# Fitting an antibody to a monooxygenase surface

How can an antibody recognize a surface where charged side chains sit beside small nonpolar residues and exposed backbone? Polar groups need partners to replace the water they lose, while nonpolar groups need a close fit. That is the problem at this site, formed mostly by helices and loops, on an antibiotic biosynthesis monooxygenase from Microbacteriaceae.

Target sequence: MMQTDPITVLAIFTPAPGARSQVLEVMRKYIPRVHGEQGCDLYCIQEEEKTGRIVMFERWASEHDLDLHSQGRIVDELNRALDGLLVGSPEVTRLWPIPIGDPQRGVVRPAY

Starting antibody variable domains: VH: DVQLQESGPGLVKPSQSLSLTCSVTGYSISNSGILNWIRQFPGNKLEWMGYIIPIDFTYYNPSLKNRVSITRDTSKNQFFLKLNSVTAEDTARYYCTRVYGTSDYWGQGTLVTVSA VL: DIVMTQSQKFMSTSVGDRVSITCKASQNIRVSLAWYQQKPGQSPKLLIYSASIRATGVPDRFTGSGSGTDFTLTINNMKSEDLADYFCQQLRSKPFTFGAGTKLELK

Folding the sequences together gives this model.
């Protein structure tokens, strides 16, 4: 069986003026659909404390799974639904894990 | 340059429906951000009424007790407010607003009086 | 509903003054707060969003601060064109409620 490396993503969504709730309503519709995609290990949102920006942490079982997601219909629909609700485009960064220390605490992964 | 203009009857009888149109120029609402209706009562109190966003998600202020609907017609570049079963307490200046990216635009507002 | 309280309905001020307008939320709204300016006969104009970010074209003399429940709009070096009503609005939780407003007047 071929071994694949997990990949993580940091995505930052800056809501348009007063649009935080509307961005979250769109996310509420689409996040459960993303959770059903192959290889989706983590897909969760946070709010940046000082700015109110919406931060997505993602983990995908492989880069191939992430590529399928990023090119897929769900992301296309999500991006169209977010159009105008954001200041600019989402800032999306692909990241390779560097495990250090405790193998559970040292990686981005789903909660226990 | 984006402009929003409210239009509709200025006088509405109690128990009837209030219908307003927001006409948008300088921008296509088919790629719209947030399209809101906000009203301002005598005495300056502001009330958010609801919004519609690109995939036709609508959200309304519960205080309007399901009397409100917001719709859009992208072919006419317009969006609409309907408020049913009006009373004198619905007398206000009604604004349409648009948020897209860094932009927040308001119409001039239209005064609607509900009176017998 | 989240109640937004602007405790001062009127504030007397002079050109050149530093003016602070307060707004208190009935529950934690983090930074989901906007400030609007409304001059007589005009529609409201967005000044500040996310508690501290100036909208496009808003002069540097307008600053917003606070988080959680206590918020302040500060006007440094007040000018005659700043005489207006000022409203806060929370955008954390529907319905998106406004404060009752604070009117700045010349003394």
């Amino acid at each position: 069986m071929m071994q694949t490396d997990p990949i993580t993503v940091l995505a930052i969504f800056t809501p348009a003026p007063g649009a935080r709730s509307q961005v979250l309503e769109v996310m509420r519709k689409y996040i459960p659909r993303v959770h059903g995609e192959q290889g989706c290990d983590l897909y969760c949102i946070q709010e940046e404390e000082k700015t109110g920006r919406i931060v997505m942490f993602e983990r995908w079982a492989s880069e191939h799974d992430l590529d399928l997601h990023s090119q897929g219909r769900i992301v296309d629909e999500l991006n169209r639904a977010l159009d105008g609700l954001l200041v600019g485009s989402p800032e999306v960064t692909r990241l390779w894990p560097i495990p250090i220390g405790d193998p559970q605490r040292g990686v981005v992964r789903p909660a226990y | 340059d984006v402009q929003l203009q409210e239009s509709g009857p200025g006088l509405v009888k109690p128990s009837q429906s209030l219908s307003l149109t927001c006409s948008v120029t300088g921008y296509s609402i088919s790629n719209s951000g947030i399209l809101n209706w906000i009203r301002q009562f005598p005495g300056n109190k502001l009330e958010w009424m609801g919004y519609i966003i690109p995939i036709d998600f609508t959200y309304y202020n519960p205080s309007l007790k399901n009397r409100v609907s917001i719709t859009r017609d992208t072919s006419k570049n317009q969006f609409f407010l309907k408020l049913n079963s009006v009373t004198a307490e619905d007398t206000a200046r009604y604004y349409c607003t648009r948020v897209y990216g860094t932009s927040d635009y308001w119409g001039q507002g239209t005064l609607v009086t509900v009176s017998a | 509903d989240i109640v937004m309280t602007q405790s001062q309905k009127f504030m007397s001020t002079s050109v050149g003054d530093r003016v602070s307008i307060t707004c208190k939320a009935s529950q934690n709204i983090r930074v989901s707060l906007a400030w609007y300016q409304q001059k007589p006969g005009q529609s409201p104009k967005l000044l500040i969003y996310s508690a501290s970010i100036r909208a496009t074209g808003v002069p540097d003399r307008f600053t917003g601060s606070g988080s959680g429940t206590d918020f302040t709009l500060t006007i440094n070096n007040m000018k005659s064109e700043d005489l207006a009503d000022y409203f806060c609005q929370q955008l954390r939780s529907k319905p998106f409620t406004f404060g009752a407003g604070t009117k700045l007047e010349l003394k």

All structures and binding effects here are computed, and none is measured. Antibody residues are marked HC (heavy chain) or LC (light chain), and unmarked residues belong to the target. Numbering runs sequentially along each chain, without a standard antibody scheme. Each design is compared with the reference, the best design up to that point, which is initially the starting antibody.

## 1. HC Gly101Leu

Q: What happens when this glycine in the CDR-H3 loop becomes leucine?

A: The mutation is predicted to weaken binding greatly, and the reference stands. HC Gly101 forms a backbone-to-backbone hydrogen bond with the target's Gly84, whereas the leucine design cannot be placed reliably on the target. Such a bond brings the main chains close together, which may leave no room for a side chain.

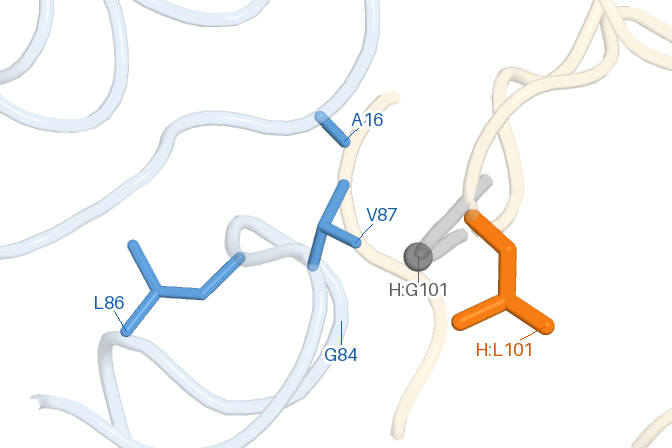
HC Gly101Leu near Ala16, Gly84, Leu86 and Val87, with the old side chain in gray, the new one in orange and target residues in blue. Here and below, any dashes link polar atoms that lie close in one sampled model; the text counts only contacts that most of the models share.

## 2. HC Tyr100Arg

Q: How does arginine compare with the neighboring tyrosine in CDR-H3?

A: It ranks worse and is not kept. HC Tyr100 hydrogen-bonds to Asp83 and rests against both Asp83 and Gly84. Arginine could in principle pair with the aspartate, but its design has no dependable bound structure. A flexible, charged chain seems a poor substitute for a flat ring with a hydroxyl.

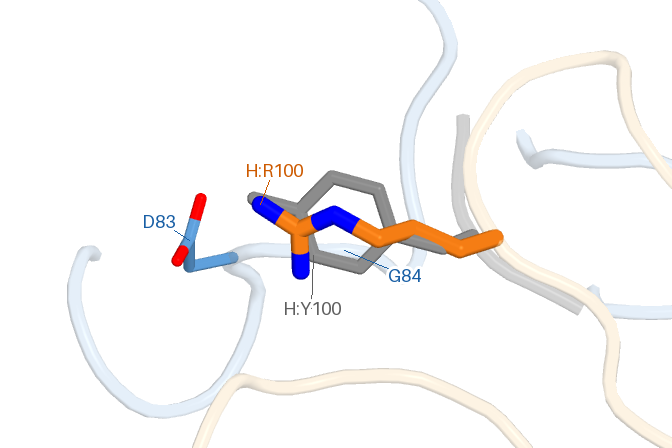
HC Tyr100Arg beside the target's Asp83 and Gly84.

## 3. HC Gly33Tyr

Q: What does a tyrosine in place of this CDR-H1 glycine do?

A: It is predicted to diminish binding, so the glycine stays. HC Gly33 only grazes Asp83, Gly84 and Leu85, and with tyrosine the binding arrangement becomes uncertain. Light contact need not mean spare room: the ring may crowd the target or disturb its own loop.

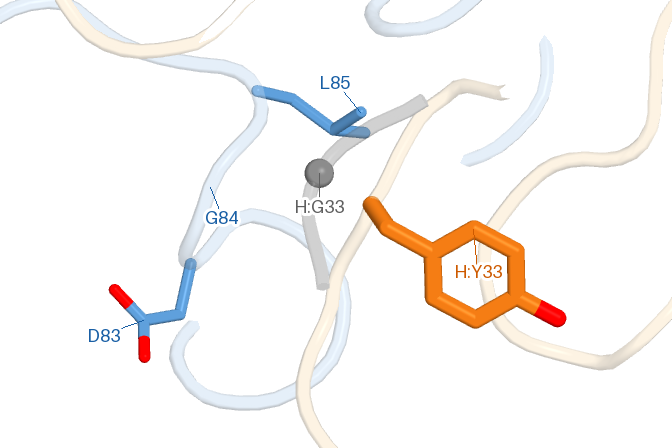
HC Gly33Tyr with the target's Asp83, Gly84 and Leu85.

## 4. HC Gly101Pro

Q: Back in CDR-H3, how does proline fare in place of glycine?

A: This design ranks far worse and is set aside. The reference has the backbone hydrogen bond to Gly84, but the proline design yields no trustworthy complex. Proline restricts the backbone and lacks an amide hydrogen. Since leucine also fares badly, the shared cause is probably the loss of glycine's small size or conformational freedom.

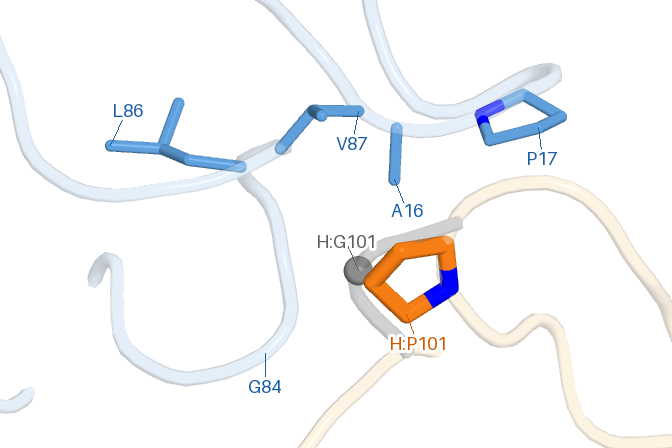
HC Gly101Pro among the target's Ala16, Pro17, Gly84, Leu86 and Val87.

## 5. LC Phe96Trp

Q: What follows from enlarging this CDR-L3 phenylalanine to tryptophan?

A: Binding is predicted to weaken sharply, and the reference is unchanged. LC Phe96 lies against Ser21 in a target helix, while the tryptophan design has no well-defined placement. This antibody position usually sits near the junction of the two chains, where a double ring could be hard to accommodate.

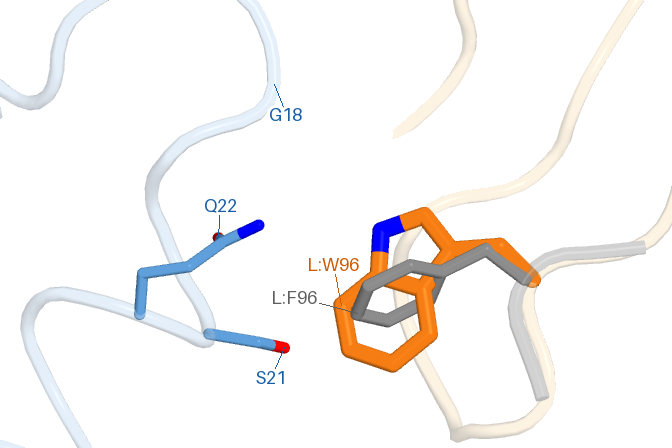
LC Phe96Trp near the target's Gly18, Ser21 and Gln22.

## 6. HC Phe57Tyr

Q: What is the effect of adding a hydroxyl to this CDR-H2 ring?

A: The design ranks about level with the reference and does not replace it. HC Phe57 sits against Lys29, whereas the tyrosine merely brushes Glu25 and Lys29. The hydroxyl gains no hydrogen bond to the target, and the looser contact appears to cost little.

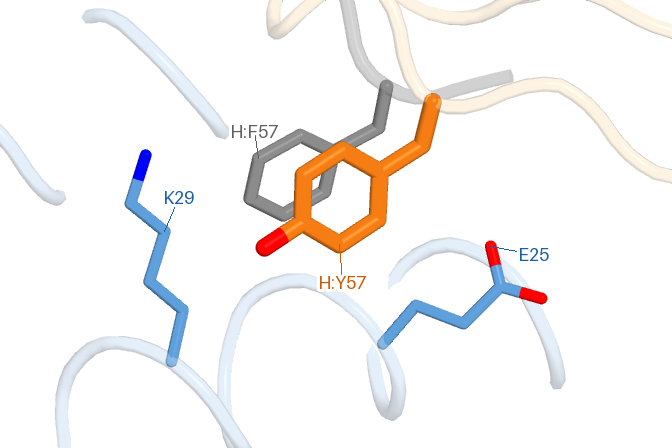
HC Phe57Tyr alongside the target's Glu25 and Lys29.

## 7. HC Thr102Ser

Q: What happens when this CDR-H3 threonine loses a methyl group?

A: The mutation is predicted to boost binding, and this design becomes the reference. Threonine and serine both touch Val87, so the contacts do not explain the gain. The smaller, unbranched serine may let the loop settle more easily against the target.

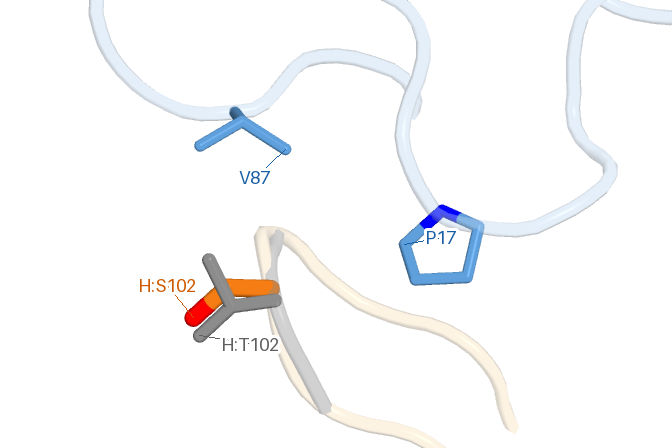
HC Thr102Ser near the target's Pro17 and Val87.

## 8. LC Phe96Tyr

Q: With HC Ser102 in place, how does tyrosine do at this CDR-L3 position?

A: It ranks much worse, and phenylalanine remains. The original ring contacts Ser21, but the tyrosine design cannot be positioned with confidence. The only addition is a hydroxyl, which may lack either space or a hydrogen-bonding partner. The same swap that is neutral at HC 57 is costly here.

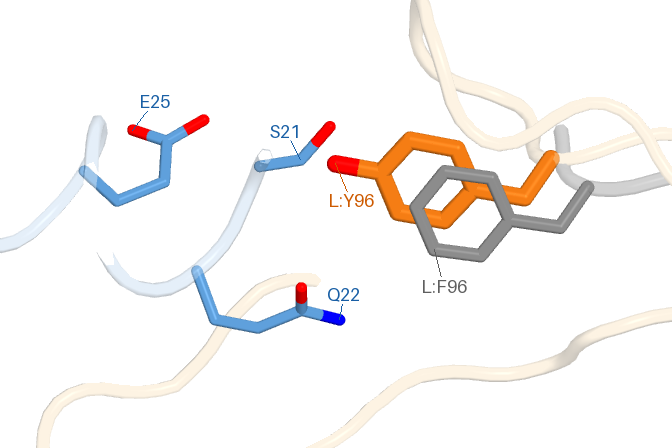
LC Phe96Tyr with the target's Ser21, Gln22 and Glu25.

## 9. LC Tyr49Ile

Q: What comes of exchanging this framework tyrosine for isoleucine?

A: The exchange is predicted to diminish binding severely and is dropped. LC Tyr49 lies against Pro17, and no reliable complex emerges with isoleucine. Aromatic faces often pair well with proline rings, an interaction that a branched aliphatic side chain probably cannot reproduce.

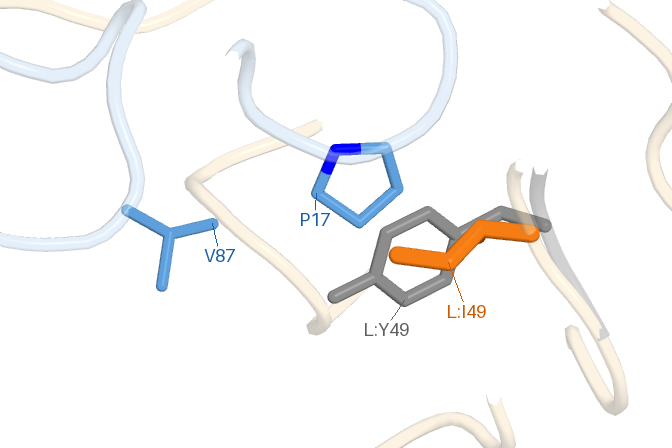
LC Tyr49Ile, laid onto the earlier design's pose, near the target's Pro17 and Val87.

## 10. HC Tyr100Arg

Q: How does this CDR-H3 arginine fare now that the reference carries HC Ser102?

A: It ranks far worse, so the tyrosine is retained. The reference holds Asp83 by a hydrogen bond and covers Asp83 and Gly84, while the arginine design again lacks a credible bound structure. Losses in both backgrounds suggest that complementary charge cannot replace the tyrosine's fit.

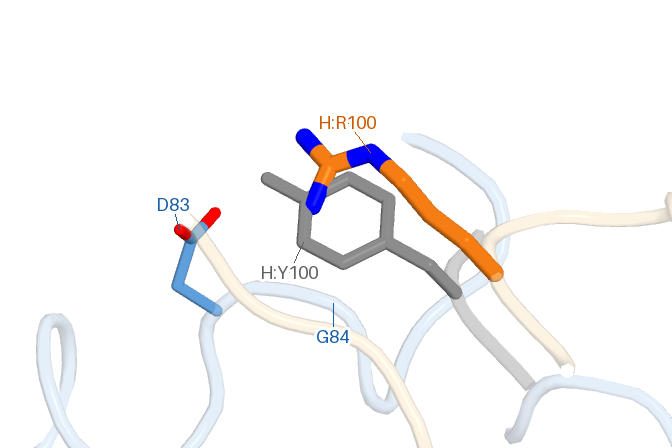
HC Tyr100Arg, in the HC Ser102 background, beside the target's Asp83 and Gly84.

## 11. HC Ser32Arg

Q: What does arginine do in place of this CDR-H1 serine?

A: It is predicted to weaken binding and is not carried forward. HC Ser32 touches Asp83, and arginine keeps that contact while adding a salt bridge. HC Ile55 also gains contact with Ala81. These gains do not account for the result, though the cost of ordering a long side chain and stripping water from charges may outweigh them.

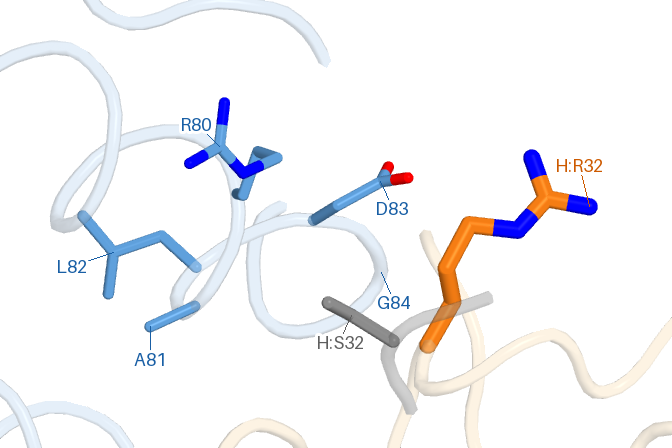
HC Ser32Arg along the target stretch from Arg80 to Gly84, including Asp83.

## 12. LC Leu91Asn

Q: How does the design respond when this CDR-L3 leucine becomes asparagine?

A: It ranks better and takes over as the reference. Both residues contact Gly18, with no new hydrogen bond to the target, so the cause is unclear. A somewhat smaller, polar side chain may better suit the exposed backbone around a glycine.

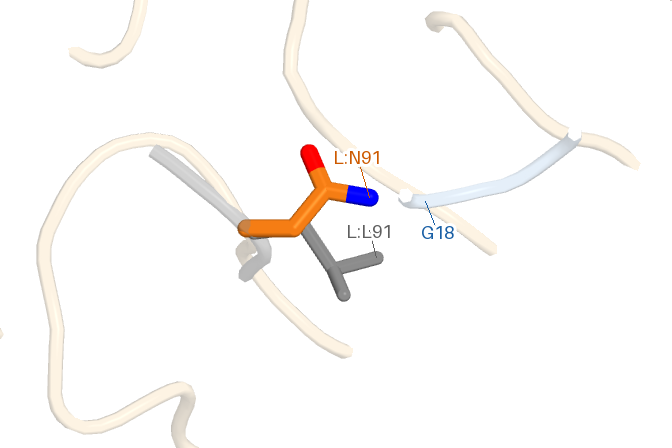
LC Leu91Asn next to the target's Gly18.

## 13. LC Phe96Trp

Q: What does tryptophan do here once the nearby LC Asn91 is present?

A: The mutation is predicted to diminish binding, and the reference holds. This time the tryptophan can be placed, and it touches Ser21 just as phenylalanine does. The loss is less severe than before, but the larger ring finds no new partner and may still fit awkwardly.

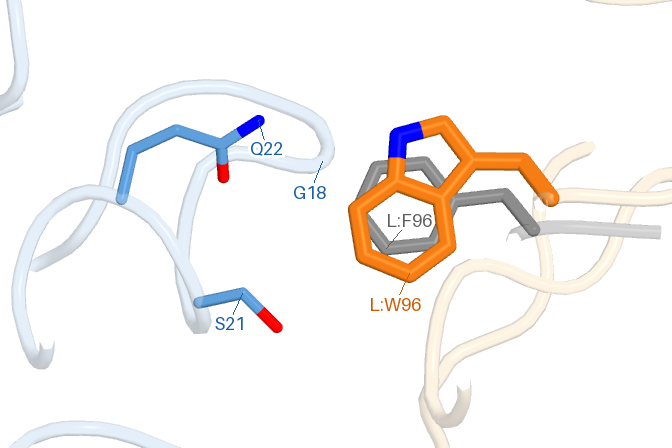
LC Phe96Trp, in the LC Asn91 background, near the target's Gly18, Ser21 and Gln22.

## 14. LC Lys94Tyr

Q: What results from replacing this CDR-L3 lysine with tyrosine?

A: The replacement is predicted to strengthen binding, making this design the reference. LC Lys94 forms a salt bridge with Glu25, whereas tyrosine hydrogen-bonds to Glu25 and also rests against Ser21. Elsewhere, HC Ile55 gains contact with Val26, and HC Tyr51 loses a hydrogen bond to Glu25. The ring plausibly helps by covering helix surface while still giving the carboxylate a partner.

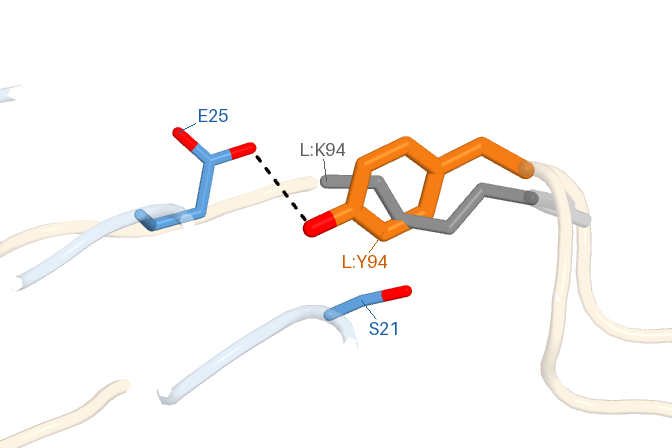
LC Lys94Tyr with the target's Ser21 and Glu25.

## 15. LC Tyr49Trp

Q: How does tryptophan compare with tyrosine at this framework position?

A: Predicted binding is essentially unchanged, and tyrosine stays. Tryptophan preserves the contact with Pro17 and extends to Ala16 and Val87, without a net benefit. Taken with the isoleucine result, this suggests that an aromatic face matters more than additional reach.

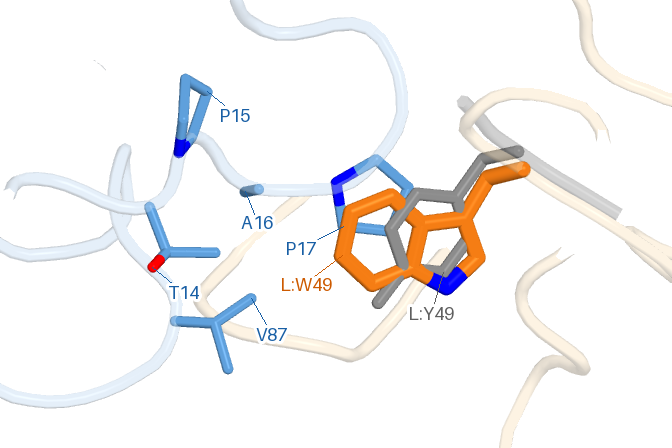
LC Tyr49Trp near the target's Thr14, Pro15, Ala16, Pro17 and Val87.

## 16. LC Phe96Leu

Q: What happens when this CDR-L3 ring gives way to leucine?

A: The design ranks far worse and is discarded. Phenylalanine contacts Ser21, but with leucine the antibody's position on the target is unresolved. Larger, more polar and smaller replacements all lose ground, which points to a need for phenylalanine's particular shape.

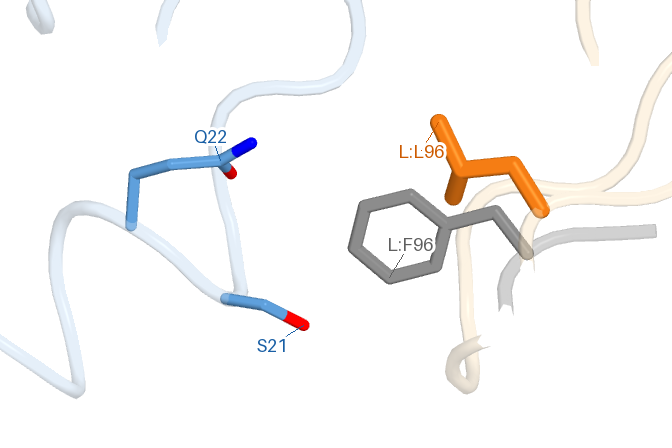
LC Phe96Leu beside the target's Ser21 and Gln22.

## 17. HC Val99Ile

Q: What is the effect of lengthening this CDR-H3 valine by one carbon?

A: The mutation is predicted to weaken binding substantially, so valine is kept. HC Val99 touches Ala16 and Pro17, whereas isoleucine retains only Pro17. The extra carbon may push the loop out of a snug fit.

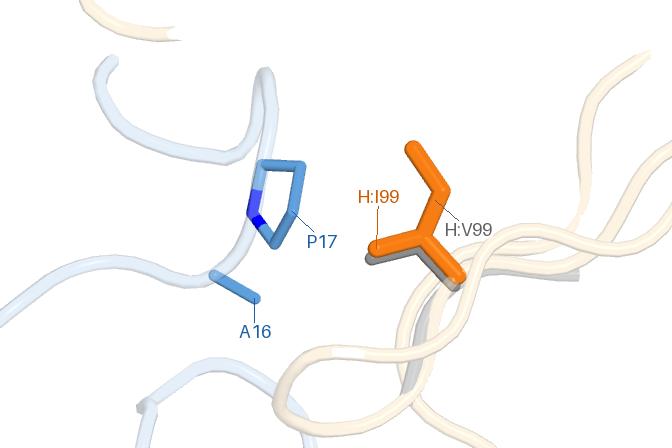
HC Val99Ile next to the target's Ala16 and Pro17.

## The resulting antibody

The best design overall is design 14, which carries HC Thr102Ser and LC Leu91Asn/Lys94Tyr. It ranks far better than the starting antibody, although its predicted interface is only moderately confident.

Final sequence: VH: DVQLQESGPGLVKPSQSLSLTCSVTGYSISNSGILNWIRQFPGNKLEWMGYIIPIDFTYYNPSLKNRVSITRDTSKNQFFLKLNSVTAEDTARYYCTRVYGSSDYWGQGTLVTVSA VL: DIVMTQSQKFMSTSVGDRVSITCKASQNIRVSLAWYQQKPGQSPKLLIYSASIRATGVPDRFTGSGSGTDFTLTINNMKSEDLADYFCQQNRSYPFTFGAGTKLELK

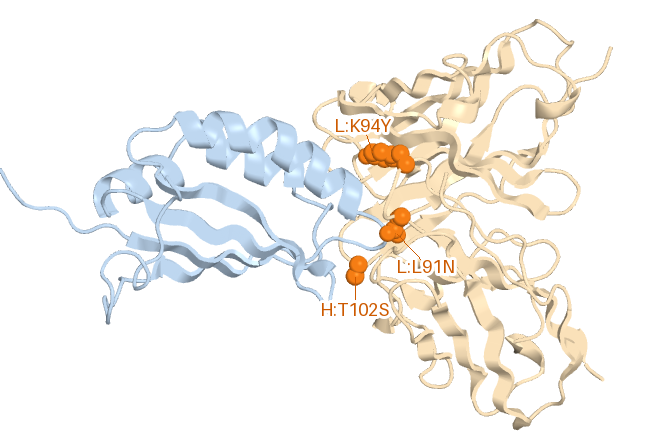
The whole final complex, with the target in pale blue, the antibody in pale orange and the side chains that differ from the start as orange spheres.

## What this target wants from a binder

The predictions favor a close CDR-H3 fit against the target's loops. That means compact HC Val99 at Ala16 and Pro17, HC Tyr100 for its ring and hydrogen bond at Asp83, HC Gly101 for backbone pairing with Gly84, and small HC Ser102 beside Val87. On the light chain, they favor an aromatic at LC 49 over Pro17, asparagine over leucine at LC 91 near Gly18, phenylalanine at LC 96 against Ser21, and tyrosine at LC 94 to engage Ser21 and Glu25.

Other modelled contacts go untested. HC Ile34, HC Tyr51 and HC Ile53 gather around Gln22, HC Ile55 meets Val26 and Ala81, and LC Leu46 touches Pro17. LC Arg92 forms a salt bridge with Glu47 and a backbone hydrogen bond to Arg20, despite their like charges.

The predictions disfavor added bulk at HC 33, HC 99 and HC 101, arginine facing Asp83 from HC 32 or HC 100, loss of the ring at LC 49, and every replacement tried at LC 96. Across this site, they tend to reward a matching shape and well-placed neutral polar groups over extra size or charge.